Biochemist: What is the target, and where does the binder sit?

Structural biologist: It is a Streptomyces serine/threonine protein kinase, possibly just one domain. The site spans a helix, nearby loops and strands bearing aromatic and charged side chains. All structures and binding changes here are computed, not measured.

Biochemist: The target sequence is: MPPEGWRRDVKTGSEVHYTSPDAAQELAAKSSLARDDLMDSWQKSEENAQQGQQYRKIRLERTTFRGHPAVVWEYTFTLQGAPWHARLLGFTVEGKSYQINTWYWPDMEAEALQTYEKVRDTFTVL

The starting design, a two-helix minibinder of 64 residues, is: SDLDALLEFLQNQFYAMQLEIKRRLAKAAGGSRRERRRERRKLRKEFREFQEENQKMLERHLRQ

Structure prediction before any mutation:
Amino acid sequence: MPPEGWRRDVKTGSEVHYTSPDAAQELAAKSSLARDDLMDSWQKSEENAQQGQQYRKIRLERTTFRGHPAVVWEYTFTLQGAPWHARLLGFTVEGKSYQINTWYWPDMEAEALQTYEKVRDTFTVL
Amino acid sequence: SDLDALLEFLQNQFYAMQLEIKRRLAKAAGGSRRERRRERRKLRKEFREFQEENQKMLERHLRQ
Repeated sequence: MPPEGWRRDVKTGSEVHYTSPDAAQELAAKSSLARDDLMDSWQKSEENAQQGQQYRKIRLERTTFRGHPAVVWEYTFTLQGAPWHARLLGFTVEGKSYQINTWYWPDMEAEALQTYEKVRDTFTVL
Repeated sequence: SDLDALLEFLQNQFYAMQLEIKRRLAKAAGGSRRERRRERRKLRKEFREFQEENQKMLERHLRQ
């Protein structure tokens, strides 16, 4: 669960967003049926991100999360002159794809990562 | 598919833009009346430009 005071917004389906009170950070959790290899899908998304403003990859790597196949994609970009840092985690458990993602204002990195890691590490499948 | 990846990217960009707008408005709330009005005008223009760029990207993909 995110810290107190965050705004919860349920999107369509199985996607929920949490926004910090100052909007310096947003978290997203979503699930879907796994259909394609996530690495291939995110490599295609990276091609689109490279058409954007000042995209810089930090990492896009296969990994494991709780013993499950996963991909981490971390990058920075500029949106209308404003810098943003993205950290995405996708993993597959029993045919379902899950993502636990955050976007944050870079000056808030220490707090943002602390919050993200707690949410990630307490996330419950099902 | 390549179209599915583009649509997912555009959706994430839309979420990021909404977050940036929220942040800028929250920051401006502590400012003067003139500063808040100026910021709202800038954001309206920036959001319109953002939407136009996304539409161009989608149109380019669909023509190819």

The first trial swaps binder Ala5 to Leu and Glu8 to Ile. Ala5 rests on target Lys44, and Glu8 forms a salt bridge with target Lys30. Will the binder engage more strongly?

Structural biologist: No, less strongly, by prediction, and with no reliable pose. Ile cannot pair with a lysine's charge, but either swap could be responsible.

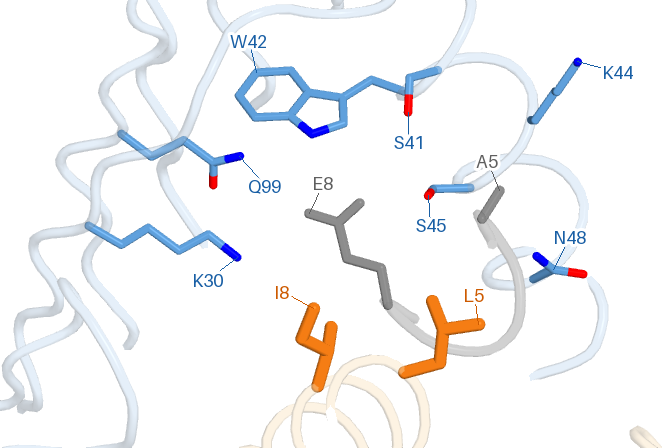
Glu8 to Ile and Ala5 to Leu, overlaid on the earlier pose near target Lys30 and Lys44, with old side chains gray, new ones orange and target residues blue. Only one of the repeated predictions is pictured each time, with dashes for its possible hydrogen bonds; the discussion ignores those that don't recur across predictions.

Biochemist: Next, binder Asn12 to Tyr and Leu19 to Tyr. Asn12 touches target Trp103, while Leu19 lies against target Ala23, Gln25, Glu26, Trp84 and Trp103. Is that favourable?

Structural biologist: No, it is predicted to be unfavourable. The binder's placement becomes uncertain; perhaps the rings are too bulky beside the target's tryptophans.

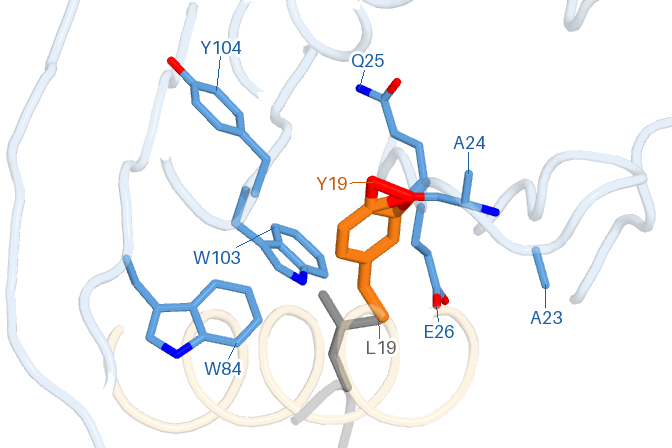
Leu19 to Tyr near target Glu26, Trp84 and Trp103.

Biochemist: Is binding lower or higher after binder Glu8 to Asp, Phe9 to Met and Leu19 to Met? Phe9 packs against target Asn48 and Ala49; the others have the contacts just described.

Structural biologist: Lower, in the prediction, with no trustworthy pose. Asp shortens the reach toward target Lys30, and Met replaces a flat ring with a flexible chain. Either might matter.

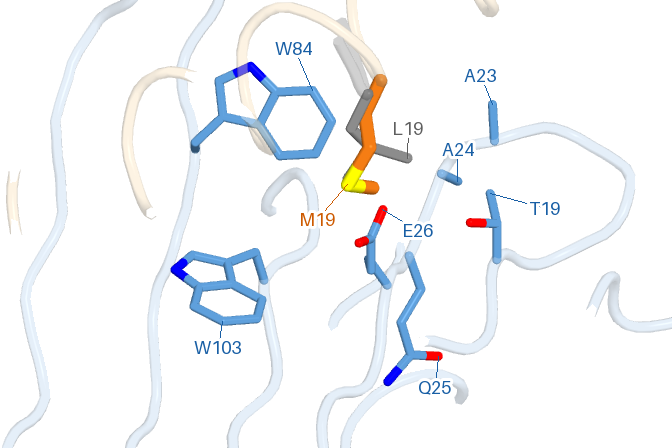
Leu19 to Met near target Ala23, Glu26 and Trp84.

Biochemist: Binder Leu6, which touches target Asn48, goes to Val, and Leu19, beside target Trp84, goes to Asn. The consequence?

Structural biologist: Decline, as modelled. The pose is unresolved, but both Val and Asn favour helices less than Leu does, which may contribute.

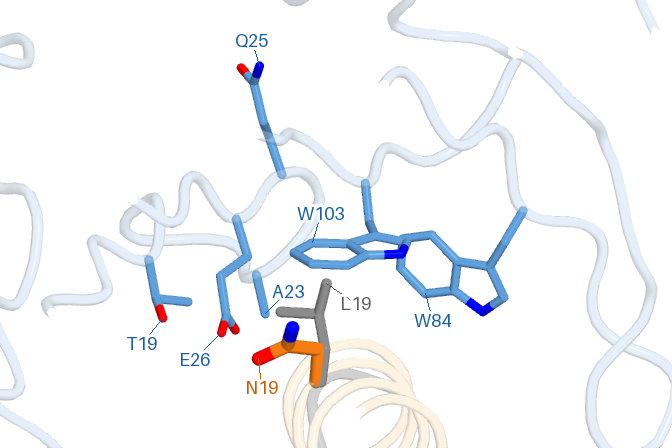
Leu19 to Asn, overlaid on the earlier pose near target Glu26 and Trp84.

Biochemist: Is binding worse or better with binder Phe9 to Leu and Ala16 to Trp? Phe9 lies on the target's helix, and Ala16 against target Phe77.

Structural biologist: Worse, the prediction says, again without a dependable pose. Trp may overfill its space, or the ring at 9 may be missed. The starting design remains the best design so far.

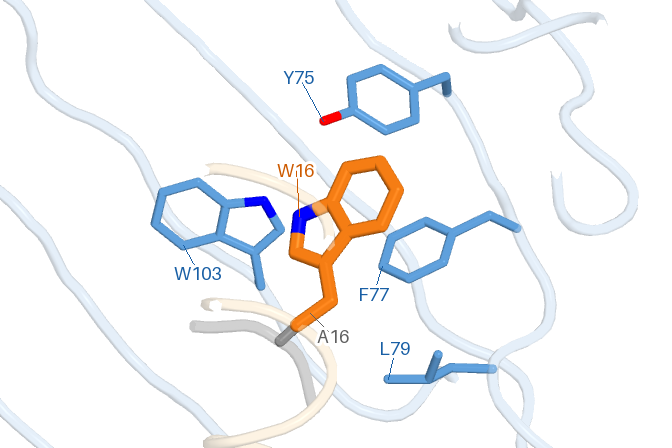
Ala16 to Trp near target Phe77, Leu79 and Trp103.

Biochemist: Take binder Asn12 to Leu and Glu46 to Gln. They touch target Trp103 and Gln80, respectively. Does this variant gain or lose affinity?

Structural biologist: It gains predicted affinity, and both swaps carry forward. Leu12 only grazes target Tyr75 and Trp103, while Gln46 makes a backbone hydrogen bond with target Gln80, which may steady that loop. Binder Ala26 now meets target Asp22. The bridge from binder Glu8 disappears, so it seems dispensable here.

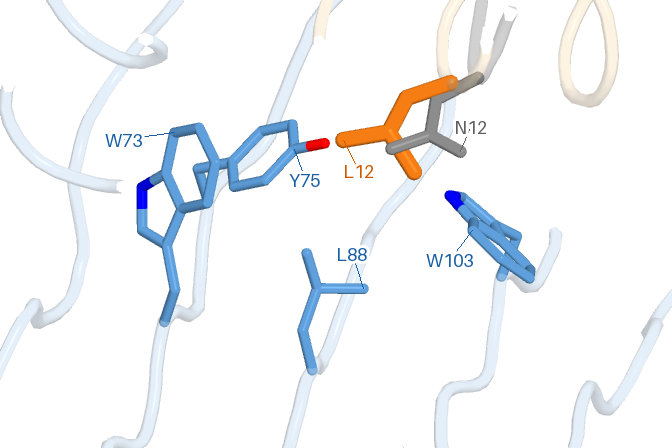
Asn12 to Leu near target Tyr75, Leu88 and Trp103.

Biochemist: Now binder Leu12 to Phe, Glu20 to Asn and Phe50 to Leu. Leu12 has those light contacts, Glu20 touches target Ala82 and hydrogen-bonds to target Trp84, and Phe50 lies on target Leu79. Will it engage more strongly?

Structural biologist: No, it is expected to engage less strongly. Phe12 packs against target Phe77 and Trp103, but binder Ala16 loses Phe77. Asn20 touches Trp84 without the hydrogen bond, and Leu50 hardly reaches target Leu79 and Gln80. The added packing apparently fails to cover the losses.

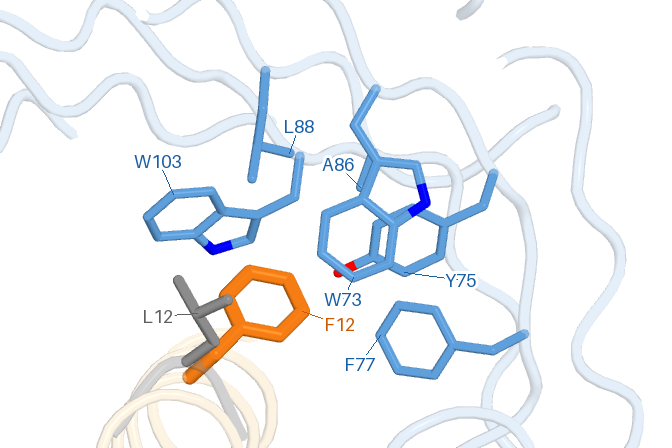
Leu12 to Phe near target Phe77 and Trp103.

Biochemist: Are binder Ser1 to Pro and Leu12 to Gln favourable? Ser1 brushes target Asp36 and Lys44, and Leu12 brushes target Tyr75 and Trp103.

Structural biologist: No, strongly unfavourable by prediction, with no reliable pose. Pro might disturb the helix's start, or Gln fit poorly, but the light original contacts don't explain so large a drop.

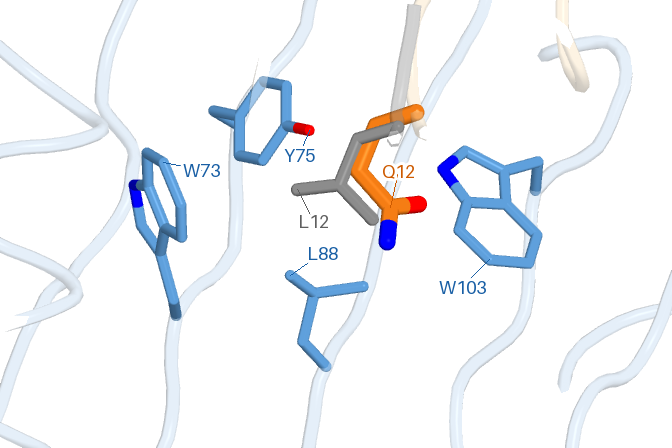
Leu12 to Gln near target Tyr75 and Trp103.

Biochemist: Binder Arg23, lying against target Ala23, Trp84 and Trp105, goes to Ala. Gln46, bonded to target Gln80, goes to Lys. Is binding lower or higher?

Structural biologist: Lower, as computed. Lys46 hydrogen-bonds to the backbone of target Gln80. The new alanine keeps target Ala23 and Trp105 but loses Trp84, and binder Glu20 loses its hydrogen bond there too. Arginine's long chain may help cover those rings.

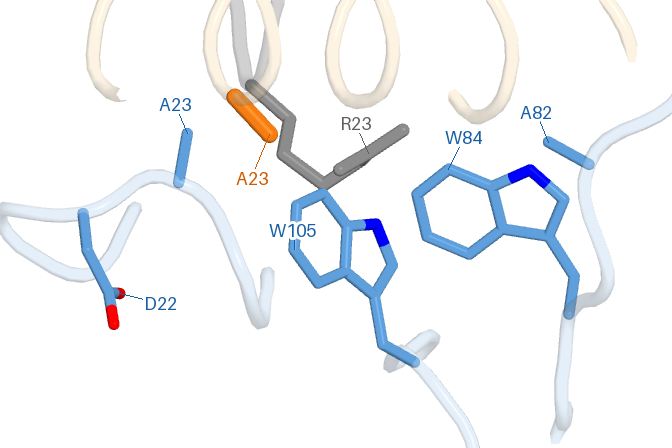
Binder Arg23 to Ala near target Ala23, Trp84 and Trp105.

Biochemist: Next come binder Asp4 to Glu and Ala5 to Ile. Asp4 sits near the like charge of target Asp36; Ala5 touches target Lys44 and makes a backbone hydrogen bond with target Ser45. In one word?

Structural biologist: Improvement, by prediction, and both swaps stay. Glu4 has no persistent contact in this model, while Ile5 packs against target Ser41, Lys44 and Ser45. Less repulsion and fuller packing could both help. Leu at 5 fared differently, but it came with the loss of binder Glu8.

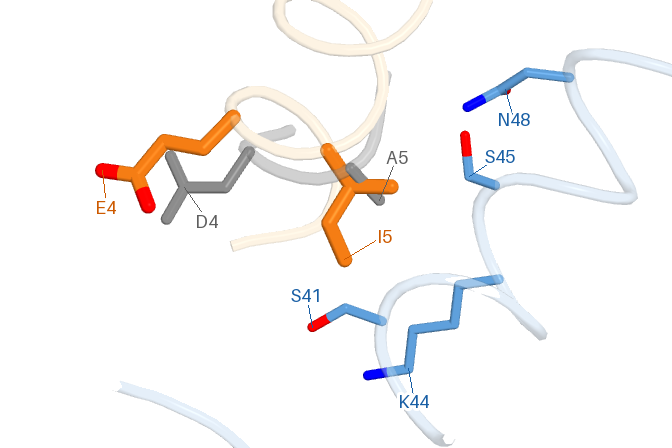
Ala5 to Ile and Asp4 to Glu near target Ser41, Lys44 and Ser45.

Biochemist: Is binding worse or better with binder Tyr15 to Arg and Leu62 to Phe? Tyr15 rests on target Lys11, Glu15 and His17; Leu62 has no lasting target contact.

Structural biologist: Far worse in the prediction, and the pose is uncertain. Tyr's packing may be missed, or Phe62 may disturb the binder itself; this pair cannot tell us which.

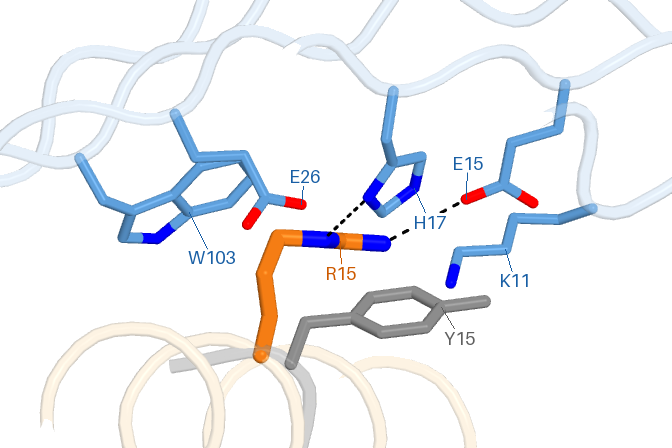
Tyr15 to Arg near target Lys11, Glu15 and His17.

Biochemist: Consider binder Leu19 to Ala, Glu20 to Ser and Ala26 to Gln. Leu19 touches target Ala23, Glu26 and Trp84, Glu20 contacts target Ala82 and bonds to Trp84, and Ala26 skims target Asp22. Is affinity gained or lost?

Structural biologist: Gained, as modelled, and all three swaps carry forward. Ala19 still touches target Glu26 and Trp84, while Ser20 makes only glancing contacts. Gln26 packs against target Asp22 and hydrogen-bonds to the backbone of target Pro21. Binder Ala16 moves from target Phe77 to Trp84. Smaller side chains may let the helix settle differently, though the new bond could matter as much.

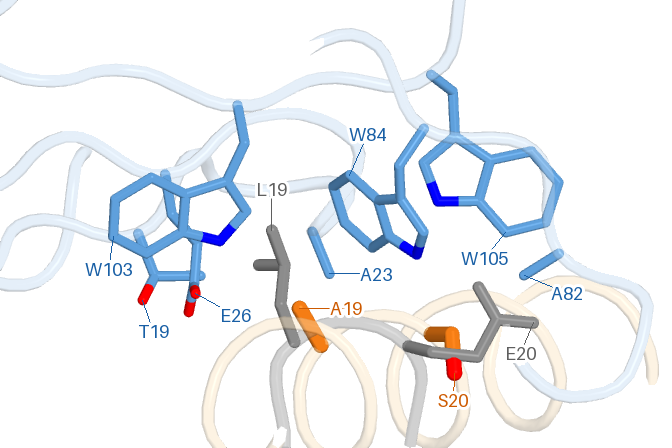
Leu19 to Ala and Glu20 to Ser near target Glu26, Ala82 and Trp84.

Biochemist: Will binder Leu6 to Phe, Ala16 to Val and Phe50 to Met make it engage more strongly? The old residues touch target Asn48, Trp84 and Leu79, respectively.

Structural biologist: No, much less strongly, by prediction, with no dependable placement. Val branches close to the backbone and may strain the helix, and position 50 again loses its ring. Neither cause is isolated.

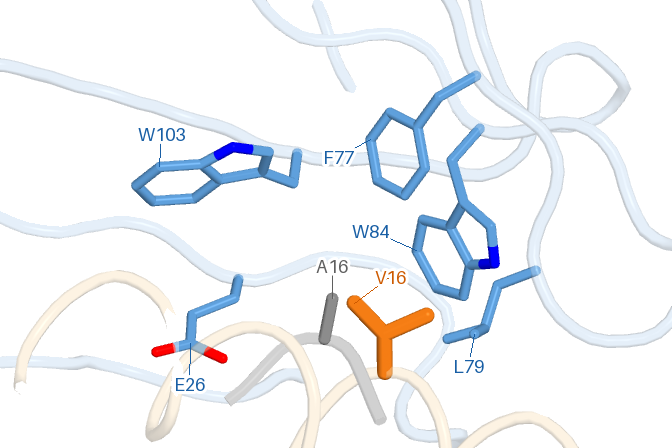
Ala16 to Val near target Phe77, Trp84 and Trp103.

Biochemist: Now binder Glu4 to Asp, Ser20 to Ala and Met57 to Phe. In the best design so far, Glu4 pairs with target Arg35, Ser20 brushes target Ala82, Trp84 and Trp105, and Met57 lies on target Asn48 and Gln51. Favourable?

Structural biologist: No, predicted to be very unfavourable, and the pose is in doubt. Asp may fall short of target Arg35, and rigid Phe may fit less well than pliable Met.

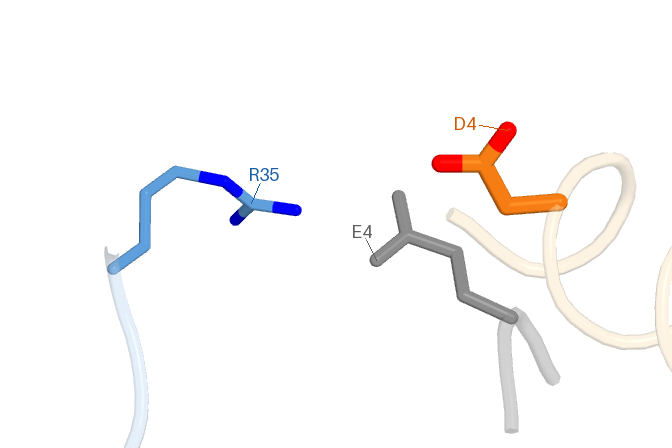
Glu4 to Asp, overlaid on the earlier pose near target Arg35.

Biochemist: Is binding lower or higher after binder Phe9 to Tyr, Ala16 to Gln and Glu53 to Ser? Phe9 touches target Asn48 and Ala49, Ala16 touches target Trp84, and Glu53 grazes target Gln80.

Structural biologist: Much lower, as computed, without a credible pose. The swaps at 9 and 16 put polar groups where nonpolar side chains packed, which could be costly.

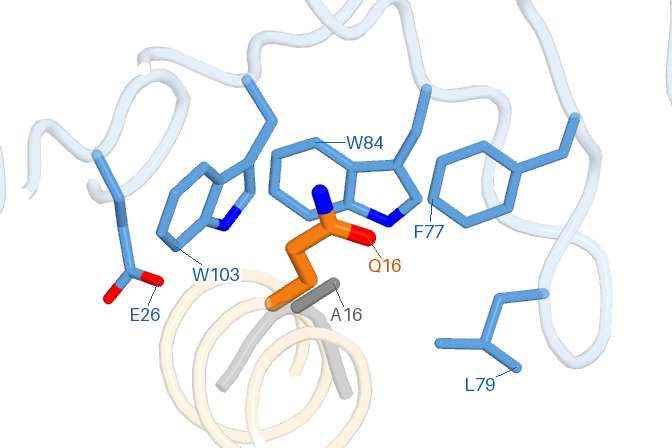
Ala16 to Gln, overlaid on the earlier pose near target Phe77 and Trp84.

Biochemist: Binder Phe9, still on target Asn48 and Ala49, goes to Trp. Arg60, hydrogen-bonded to target Gln51, goes to His. The consequence, briefly?

Structural biologist: A steep predicted decline. Trp9 keeps those contacts and adds target Tyr75, but His60 holds no steady contact, and binder Tyr15 leaves target Trp103. The larger ring may shift the helix, and His is probably too short to replace Arg.

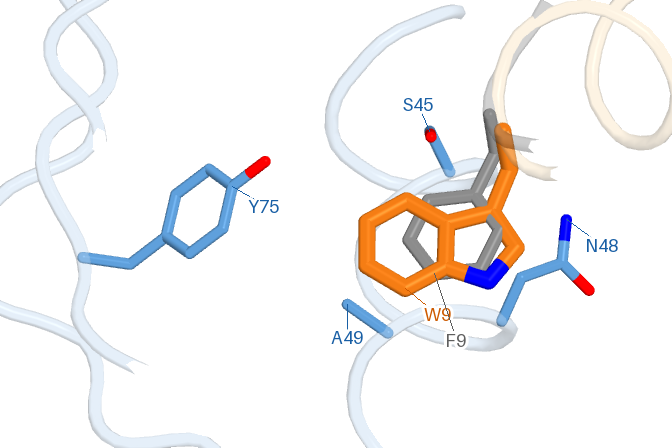
Phe9 to Trp near target Asn48, Ala49 and Tyr75.

Biochemist: Is binding worse or better with binder Leu12 to Asp, Tyr15 to Arg and Ala16 to Leu? Leu12 now touches target Leu88 and Trp103, Tyr15 touches target Lys11, His17 and Trp103, and Ala16 touches target Trp84.

Structural biologist: Better, by prediction, and all three are kept. Asp12 forms a salt bridge with target Lys30 while touching Trp103. Arg15 pairs with target Asp9 and rests on His17. Leu16 fits among target Glu26, Phe77, Trp84 and Trp103. Matched charges beside a filled aromatic hollow plausibly explain it. Arg15 also appeared in a much poorer variant, so its setting evidently matters.

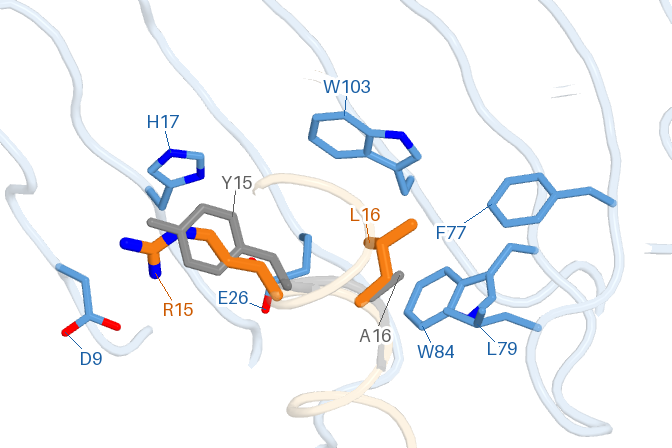
Tyr15 to Arg and Ala16 to Leu near target Asp9, His17, Phe77 and Trp84.

Biochemist: Which design is best overall?

Structural biologist: That last one, predicted to bind far better than the start, with a confidently modelled interface. Its sequence is: SDLEILLEFLQDQFRLMQASIKRRLQKAAGGSRRERRRERRKLRKQFREFQEENQKMLERHLRQ

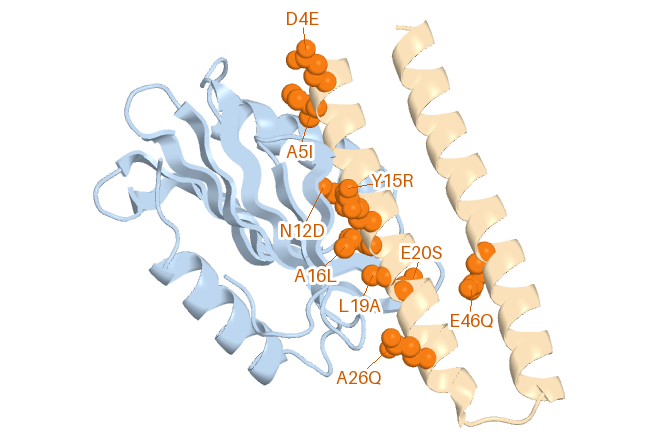
The final complex, with the target pale blue, the binder pale orange and side chains that differ from the start as orange spheres.

Biochemist: So what does this target want from a binder?

Structural biologist: The predictions favour nonpolar packing bordered by complementary charges, though swaps always came in groups, so individual credit is inferred. Binder Ile5, Leu6, Phe9 and Met57 cover the target's helix. Leu16 fills the aromatic hollow, with small residues at binder 19 and 20, while binder Met17 and Phe50 cover target Leu79.

Around these, the favoured design has acids at binder 2 for target Lys44 and at 8 and 12 for target Lys30, with arginines at binder 15 and 23 for target Asp9 and Asp107. Binder Arg24, Gln26 and Gln46 hydrogen-bond to the target's loop backbones, and binder Arg60 to target Gln51.

The predictions argue against replacing binder Phe9 or Phe50, shortening Arg23 or Arg60, placing aromatic rings at 12 or 19, or using Trp, Val or Gln at 16.